# Nanobody substitutions against a CRP-like cAMP-binding protein

The starting design is a nanobody that sits across helices and loops of a CRP-like cAMP-binding protein from Hyphomicrobiales. No experiments stand behind what follows: both the structures and the binding outcomes are predictions.

Target sequence: MAEHHDYFLRKLRLGIELSQADRAALVGLCTPVRRVEPRTDLADEGSPRGGLILVLSGWACRYRVLANGNRQITGLLLPGDFSQPFGITPQRWSCSLMALTPATVCELSPRALRSLALAHPTIEDALWLDLYLERDLASELIVSLGRRSASERLACMLCEIYSRLKAVGLVDERSFDLPVTQADLADLLGLSAVHINRSLMDLRRRRLITWHGRRFEILRLRELLDLAQFEPVHSASLLSGTPELAHG

Starting nanobody: QVQLQESGGGLVQAGGSLRLSCAASGRISSMIIMGWYRQAPGKERELVATIFIGGGTNYADSVRGRFTIARDNAKNTVYLQMNSLNPEDTAVYYCNALQFDRDELTYELYWGQGTQVTVSS

Here is the predicted structure of the unmutated complex.
């Protein structure tokens, strides 16, 4: 049994039932599979782009380096994630990609994927769901960078990572591997390494988390959510508290 | 922790119409996608129609132009208007919904129990 694609398929099946034929067709687009070493660039910003990169196992990130040498990580690629949304195929990479751990990846032709989605409405829906979720992640990072404190940004990111890993079956209770450095978290969250360390110590002091080696655990999920200020505040959520009118 | 209840199925003559409803109850959060699937005897369950929280819709080719999906986000209810029914539409129709449970940080897929639609020639 080929297990390369298990996380990818789990992610796509979150809300869309895929037939055996749909799954086989998607797997058929993911070739060749290659292994990459940690800290290896998978793509360089501005270089010609061949296709979508799919992370089959391990972790990667998207990042940019500014003229002053500062690095911003703009997103994490977890098992099952695409390098970019399927619907846009720019000629050049708009950001760099780097493996954070030992990883396996493959490239998919955007044209072949679009053709498959056109022929299979279930695959199309799965890809649109993926795009929707990716957009929400990017929006939440903007909110964090603009309006959250250091500890709040960290709590929010940890909750996000937990949710994404849980969706593909990589969480045991509330424990999971978190194979990133504090420097990576700093560049993701727009903070110094000192700020990240202080924020981690605060979460530990509050008994919200443990982190030993690569193994991470959320001890008090509800309290971590409260710290992260995960409560929706946009007008649709506030209006949902309005009394529902009765029957039709 | 969410229950989906389908209604509106039944027996109808070829060329007729039916309207299916599916109401979600229980601990409701963000219903990202709601949809209808169907399963005829001896066949795999297949997608009929889906609707995203933002209103985007998708349909199986076999029903496009005949079926219309709509949702009422305030009532957490999805509807399937089925027109120009033919015997090949005979199946058990299932509602499903994907939500994000903010308290557990989980994406949760729920299925209804199904409602029978039978189209006689």

Numbering runs sequentially along each chain, without an antibody scheme. In CDR2, Phe52 lies against the target helix carrying Asp125, Trp128 and Leu129, while Thr50 and Asn58 hydrogen-bond to that aspartate. In CDR3, Leu105 occupies a mostly hydrophobic target pocket formed by Cys159, Tyr162, Ser163, Leu221, Leu225 and Phe230. Framework residues Tyr37, Arg45 and Trp111 surround target Glu17.

Substitutions are always in the nanobody, and each design is compared with the parent sequence, meaning the best one so far.

## Phe52Pro

Predicted binding by the Phe52Pro variant falls far behind that of the parent sequence. Phenylalanine covers target Asp125, Trp128 and Leu129, whereas the proline variant cannot be placed reliably. Proline removes the aromatic surface and restricts the CDR2 backbone, and either could explain the loss.

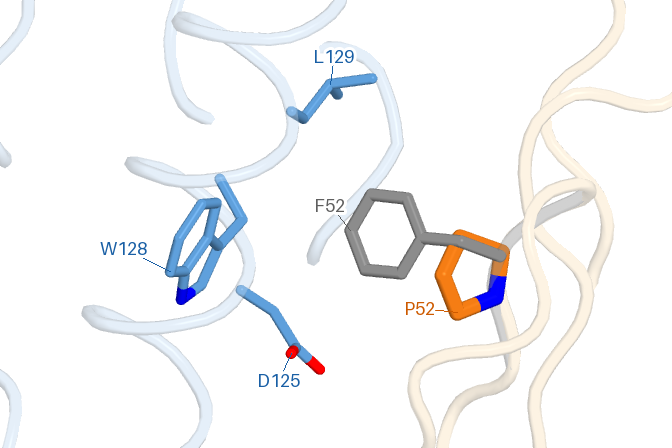
Phe52Pro overlaid on the parent pose near target Asp125, Trp128 and Leu129, with the old side chain gray, the new one orange and target residues blue. Only one of the repeated predictions is pictured each time, with dashes for its possible hydrogen bonds; the discussion ignores those that don't recur across predictions.

## Phe52Tyr and Ile53Asn

For predicted binding, Phe52Tyr with Ile53Asn is strongly detrimental, and no dependable pose emerges. Tyrosine keeps the ring but adds a hydroxyl, while asparagine replaces a nonpolar contact with target Tyr132. Added polarity may suit this helical face poorly, though neither substitution can be blamed individually.

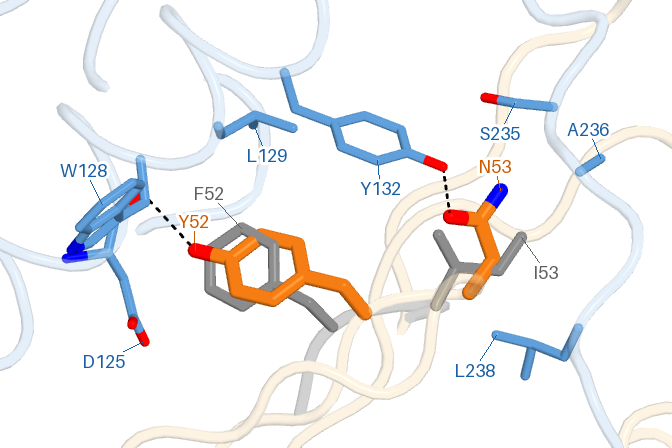
Phe52Tyr and Ile53Asn beside target Asp125, Trp128, Leu129 and Tyr132.

## Ile32Leu

The modelled interaction of the Ile32Leu variant keeps about the strength of the parent sequence, which stays in place. In CDR1, isoleucine rests against target Tyr132, while leucine only grazes Leu129, Tyr132 and Leu133. The exact branching seems to matter little here.

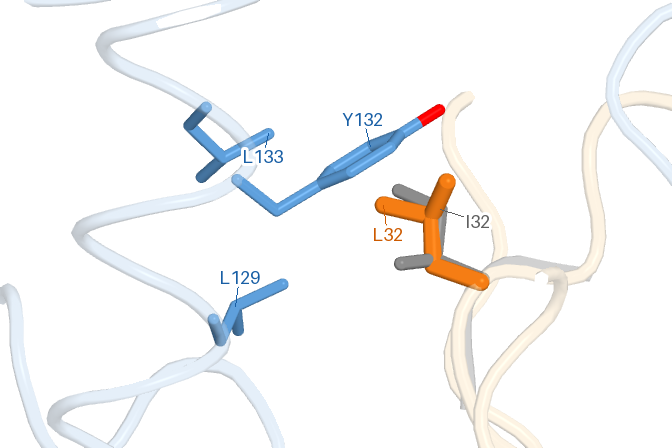
Ile32Leu near target Leu129, Tyr132 and Leu133.

## Asn96Gly and Leu105Tyr

Computed binding with Asn96Gly and Leu105Tyr trails the parent sequence badly, and the pose becomes uncertain. Asn96 only brushes target Gly15, but Leu105 fills the pocket and hydrogen-bonds through its backbone to target Ser163. Tyrosine may be too bulky there, although glycine could also loosen the base of CDR3.

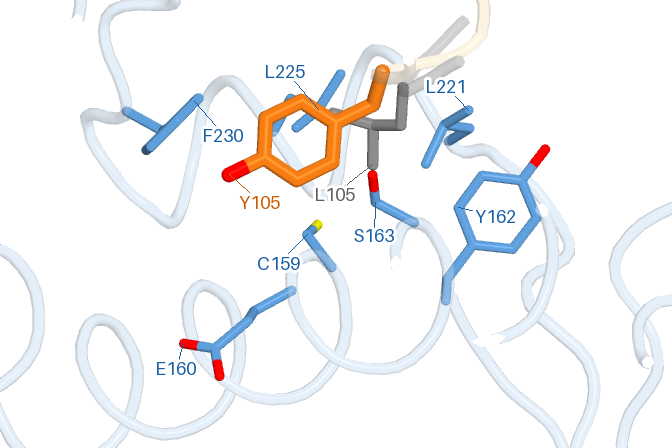
Leu105Tyr among target Cys159, Tyr162, Ser163, Leu221, Leu225 and Phe230.

## Asn58Tyr and Leu105Met

Asn58Tyr with Leu105Met is predicted to be very harmful to binding, and leaves no trustworthy arrangement of the complex. Asn58 hydrogen-bonds to target Asp125 and the Pro121 backbone, a geometry tyrosine is unlikely to reproduce. Methionine is hydrophobic but longer and more flexible than leucine, so either site could be responsible.

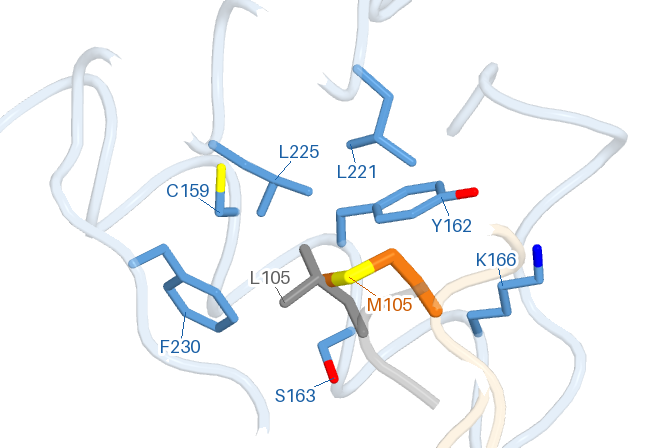
Leu105Met among target Cys159, Tyr162, Leu221, Leu225 and Phe230.

## Phe52Asn and Arg102Leu

With Phe52Asn and Arg102Leu, the modelled interaction loses a great deal of strength, and its geometry is unresolved. Asparagine cannot offer phenylalanine's broad surface to target Trp128 and Leu129. Leucine shortens and neutralizes a CDR3 side chain lying along target Phe230, Glu231 and Pro232. Losing the ring is a plausible cause, given the Phe52Pro result.

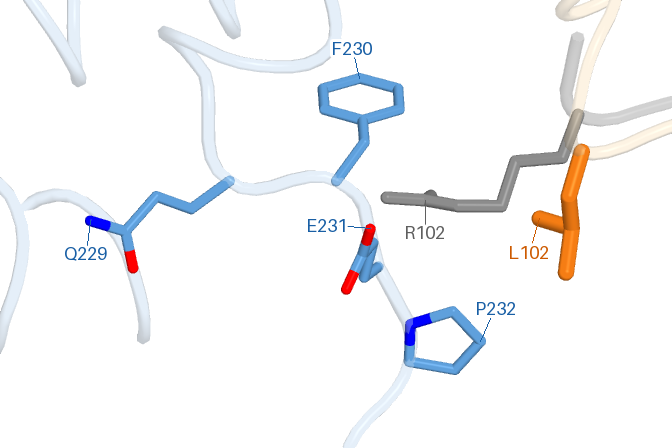
Arg102Leu overlaid on the parent pose near target Phe230, Glu231 and Pro232.

## Leu98Met and Leu109Glu

Expected binding with Leu98Met and Leu109Glu is far below that of the parent sequence, with no settled pose. Both CDR3 leucines contact target Gly15, and Leu98 also reaches Leu14 and Leu129. Glutamate may be unwelcome beside this nonpolar patch and the nearby target Glu17, but methionine's contribution cannot be separated out.

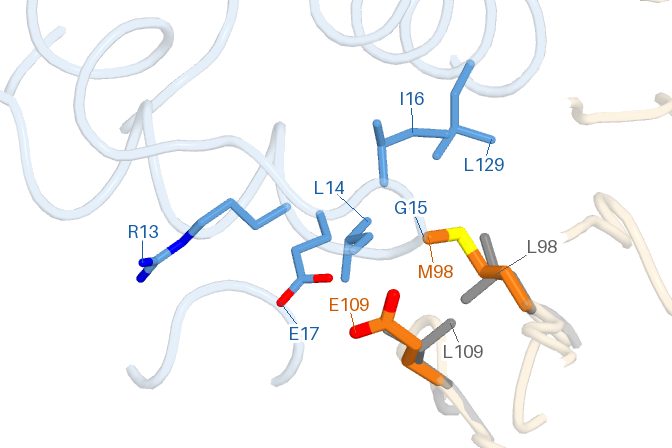
Leu98Met and Leu109Glu overlaid on the parent pose near target Leu14, Gly15, Glu17 and Leu129.

## Gly54Pro

For predicted binding, Gly54Pro is beneficial, and this design becomes the parent sequence. Glycine makes no lasting target contact, whereas proline meets target Ser235. The pose shifts, bringing nanobody Ile32, Leu47 and Phe100 against target Val233, Pro121 and Pro232, respectively. Proline may help by stiffening the CDR2 turn as well as by adding surface.

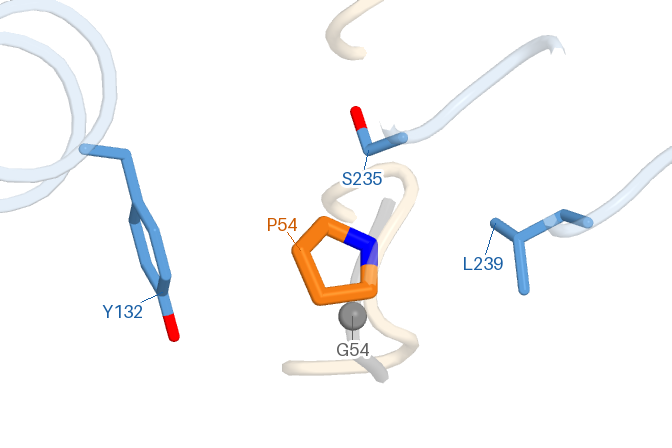
Gly54Pro near target Tyr132, Ser235 and Leu239.

## Gly56Tyr and Asp103Glu

The computed interaction with Gly56Tyr and Asp103Glu is about as strong as that of the parent sequence, so neither is kept. Tyrosine gives CDR2 a new contact with target Trp128. In CDR3, where aspartate skims target Leu221 and Leu225, glutamate forms a salt bridge to target Arg222. Nanobody Asn58 loses a hydrogen bond that it makes to target Glu124 in the parent, which may offset the gains.

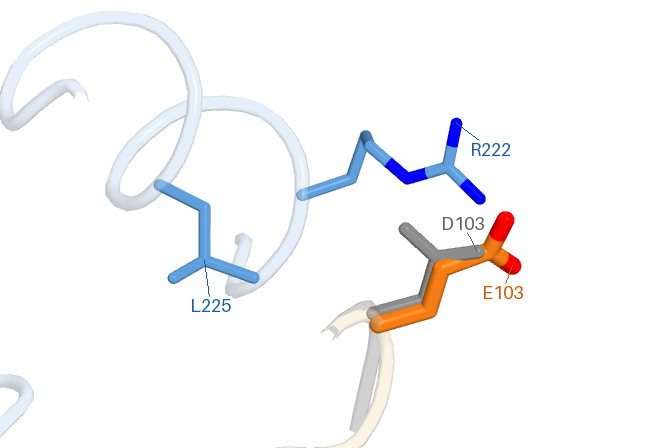
Asp103Glu near target Arg222 and Leu225.

## Pro54Trp and Asn58Gln

Predicted binding with Pro54Trp and Asn58Gln drops far below the parent sequence, and the nanobody has no reliable placement. Tryptophan puts a large ring where proline meets target Ser235 and gives up its backbone restraint. Glutamine's extra carbon could misalign the hydrogen bonds Asn58 makes to target Pro121, Glu124 and Asp125. Either explanation is possible.

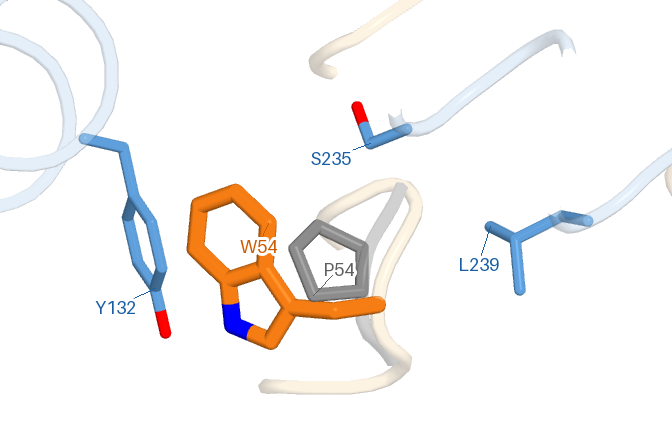
Pro54Trp overlaid on the parent pose near target Tyr132, Ser235 and Leu239.

## Ile33Thr and Glu104Asn

Ile33Thr with Glu104Asn is neutral for modelled binding and is not carried forward. Position 33 trades faint contacts with target Gly15 and Ile16 for one with Leu129. Position 104 loses its salt bridge to target Arg174 and merely skirts Tyr162, Lys166 and Leu221. Nanobody Asn58 also loses its bonds to target Pro121 and Glu124, so the contacts do not explain the even result.

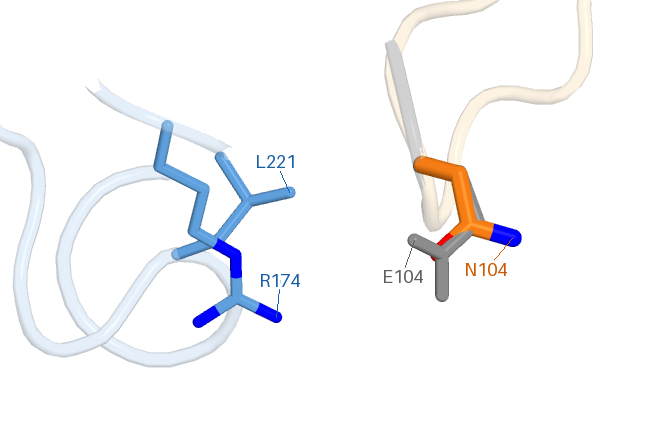
Glu104Asn near target Arg174 and Leu221.

## Met34Val and Thr106Glu

With Met34Val and Thr106Glu, the predicted interaction gains strength, and both enter the parent sequence. In CDR3, threonine already lies against target Lys166, and glutamate keeps that contact while adding a salt bridge. In CDR1, valine lightly contacts target Leu239, where methionine has no persistent partner. Some contacts with target Val233 and Pro121 disappear. The charge pairing is an appealing explanation for the gain, but it is not tested alone.

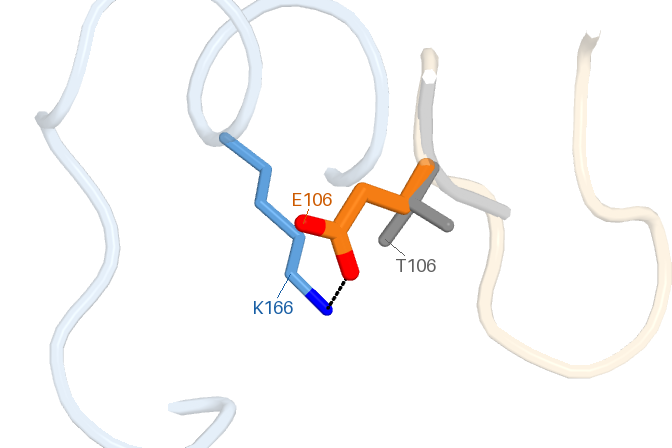
Thr106Glu beside target Lys166.

## Ser30Gly and Tyr107Trp

Computed binding with Ser30Gly and Tyr107Trp trails that of the parent sequence. Glycine gives up a slight CDR1 contact with target Ser235. Tryptophan retains tyrosine's contacts with target Leu14 and Leu133 and adds Val233, but nanobody Leu98 and Arg102 lose their contacts with target Leu129 and Pro232. The larger ring may displace its CDR3 neighbours, or glycine may make CDR1 too mobile.

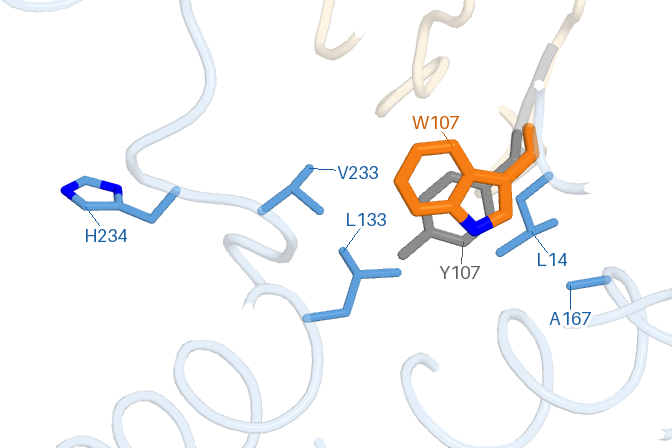
Tyr107Trp near target Leu14, Leu133 and Val233.

## Thr50His and Arg102Leu

For expected binding, Thr50His with Arg102Leu is detrimental. Histidine preserves the hydrogen bond to target Asp125 and adds contact with Ile16. Leucine still meets target Pro232 but cannot make arginine's hydrogen bond to the Phe230 backbone. Despite gains elsewhere, nanobody Phe52 loses contact with target Asp125, and Leu98 with target Leu129. Crowding by histidine or the missing bond could account for the decline.

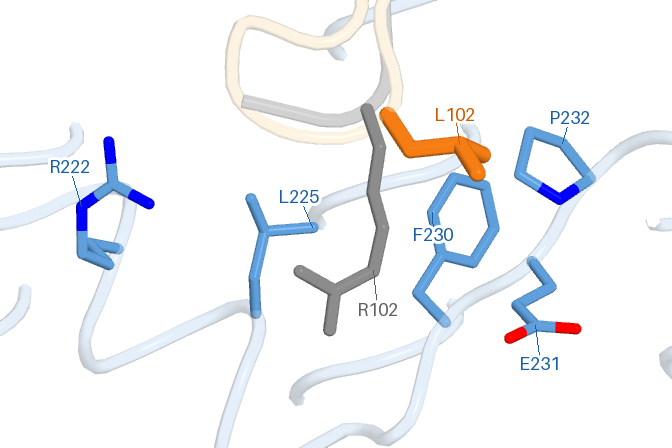
Arg102Leu near target Phe230, Glu231 and Pro232.

## Ile53Ser and Asp101Asn

The modelled interaction with Ile53Ser and Asp101Asn is stronger than that of the parent sequence, and both are kept. Isoleucine contacts target Leu238 and bonds to Tyr132 through its backbone. Serine gives up the leucine contact but still hydrogen-bonds to Tyr132. Position 101 makes no consistent target contact in either form, so the contacts leave the gain unexplained.

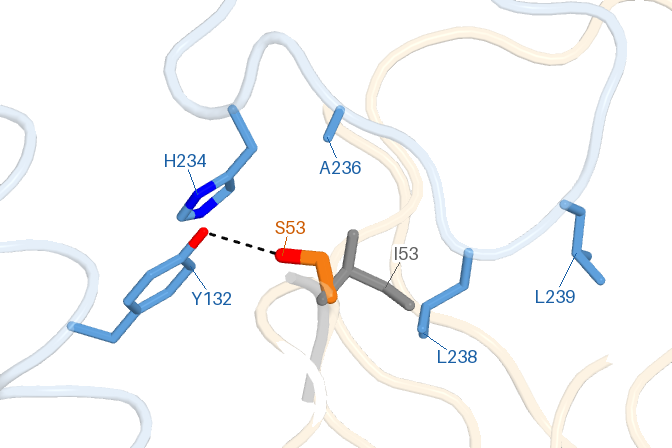
Ile53Ser near target Tyr132 and Leu238.

## Asp103Glu

Predicted binding by the Asp103Glu variant resembles that of the parent sequence, which is retained. Both side chains only graze target Leu221 and Leu225, and the earlier salt bridge to Arg222 does not recur. Nanobody Asn58 regains its bond to the target Pro121 backbone, without evident benefit. Position 103 appears to accept either acid.

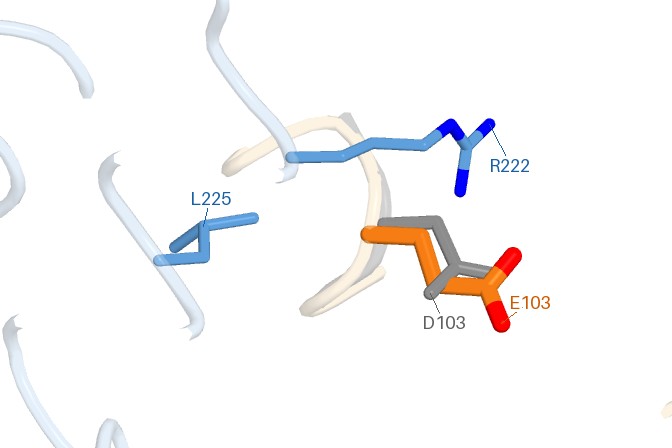
Asp103Glu beside target Arg222 and Leu225.

## Leu98Tyr and Phe100Leu

For computed binding, Leu98Tyr with Phe100Leu is severely detrimental. Tyrosine touches the same target residues as leucine (Leu14, Gly15 and Leu129), while position 100 keeps only a glancing contact with target Ser163. The pose shifts: nanobody Leu105 regains its backbone bond to target Ser163, but Tyr107 leaves target Leu14. Enlarging one side chain while shrinking another may upset how CDR3 sits.

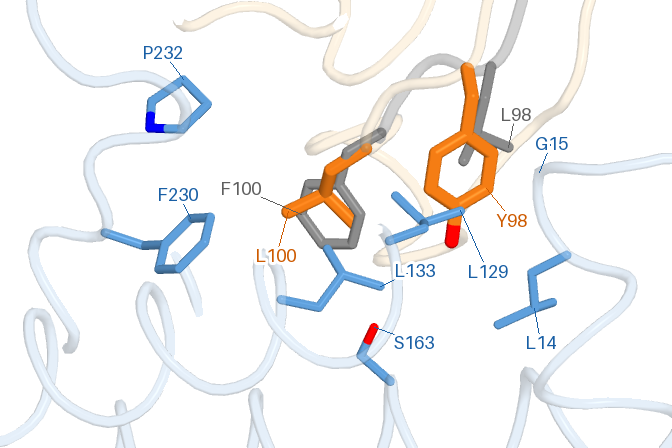
Leu98Tyr and Phe100Leu near target Leu14, Gly15, Leu129 and Ser163.

## The resulting design

The best design carries Met34Val, Ile53Ser, Gly54Pro, Asp101Asn and Thr106Glu. It is predicted to bind far better than the starting nanobody, with a confidently modelled interface.

Final nanobody: QVQLQESGGGLVQAGGSLRLSCAASGRISSMIIVGWYRQAPGKERELVATIFSPGGTNYADSVRGRFTIARDNAKNTVYLQMNSLNPEDTAVYYCNALQFNRDELEYELYWGQGTQVTVSS

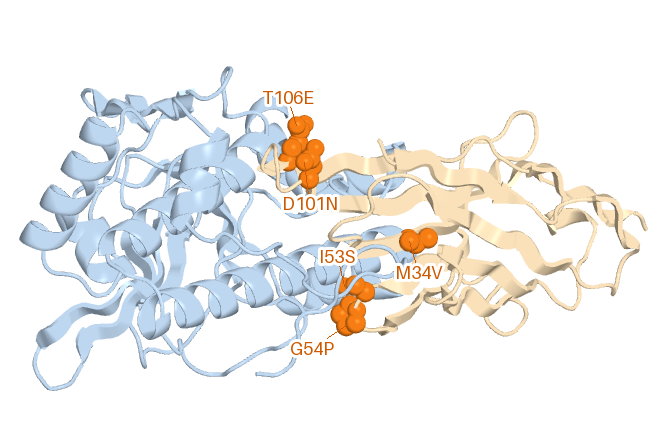
The whole final complex, with the target pale blue, the nanobody pale orange and the side chains that differ from the start as orange spheres.

## What this target wants from a binder

The predictions favor keeping the hydrophobic anchors: Phe52 against target Trp128 and Leu129, Leu105 in the pocket around target Tyr162 and Phe230, and Leu98 and Tyr107 beside target Leu14. Every design altering one of these fares worse, although only position 52 is tested alone.

The favored polar partners are short ones at Thr50 and Asn58 for target Asp125, a small hydrogen-bonding Ser53 for target Tyr132, and an acidic Glu106 for target Lys166. Framework Tyr37, Arg45 and Trp111 hold target Glu17 in both the starting and final models, but are never varied. Proline at 54 is the only substitution shown to improve predicted binding by itself, while conservative swaps at 32 and 103 make little difference.

The predictions argue against removing the ring at 52 and, more tentatively, against enlarging the anchors, lengthening Asn58 or putting an acid at 109. An extra contact is not enough reason to keep a substitution, since it can come at the expense of neighbouring ones.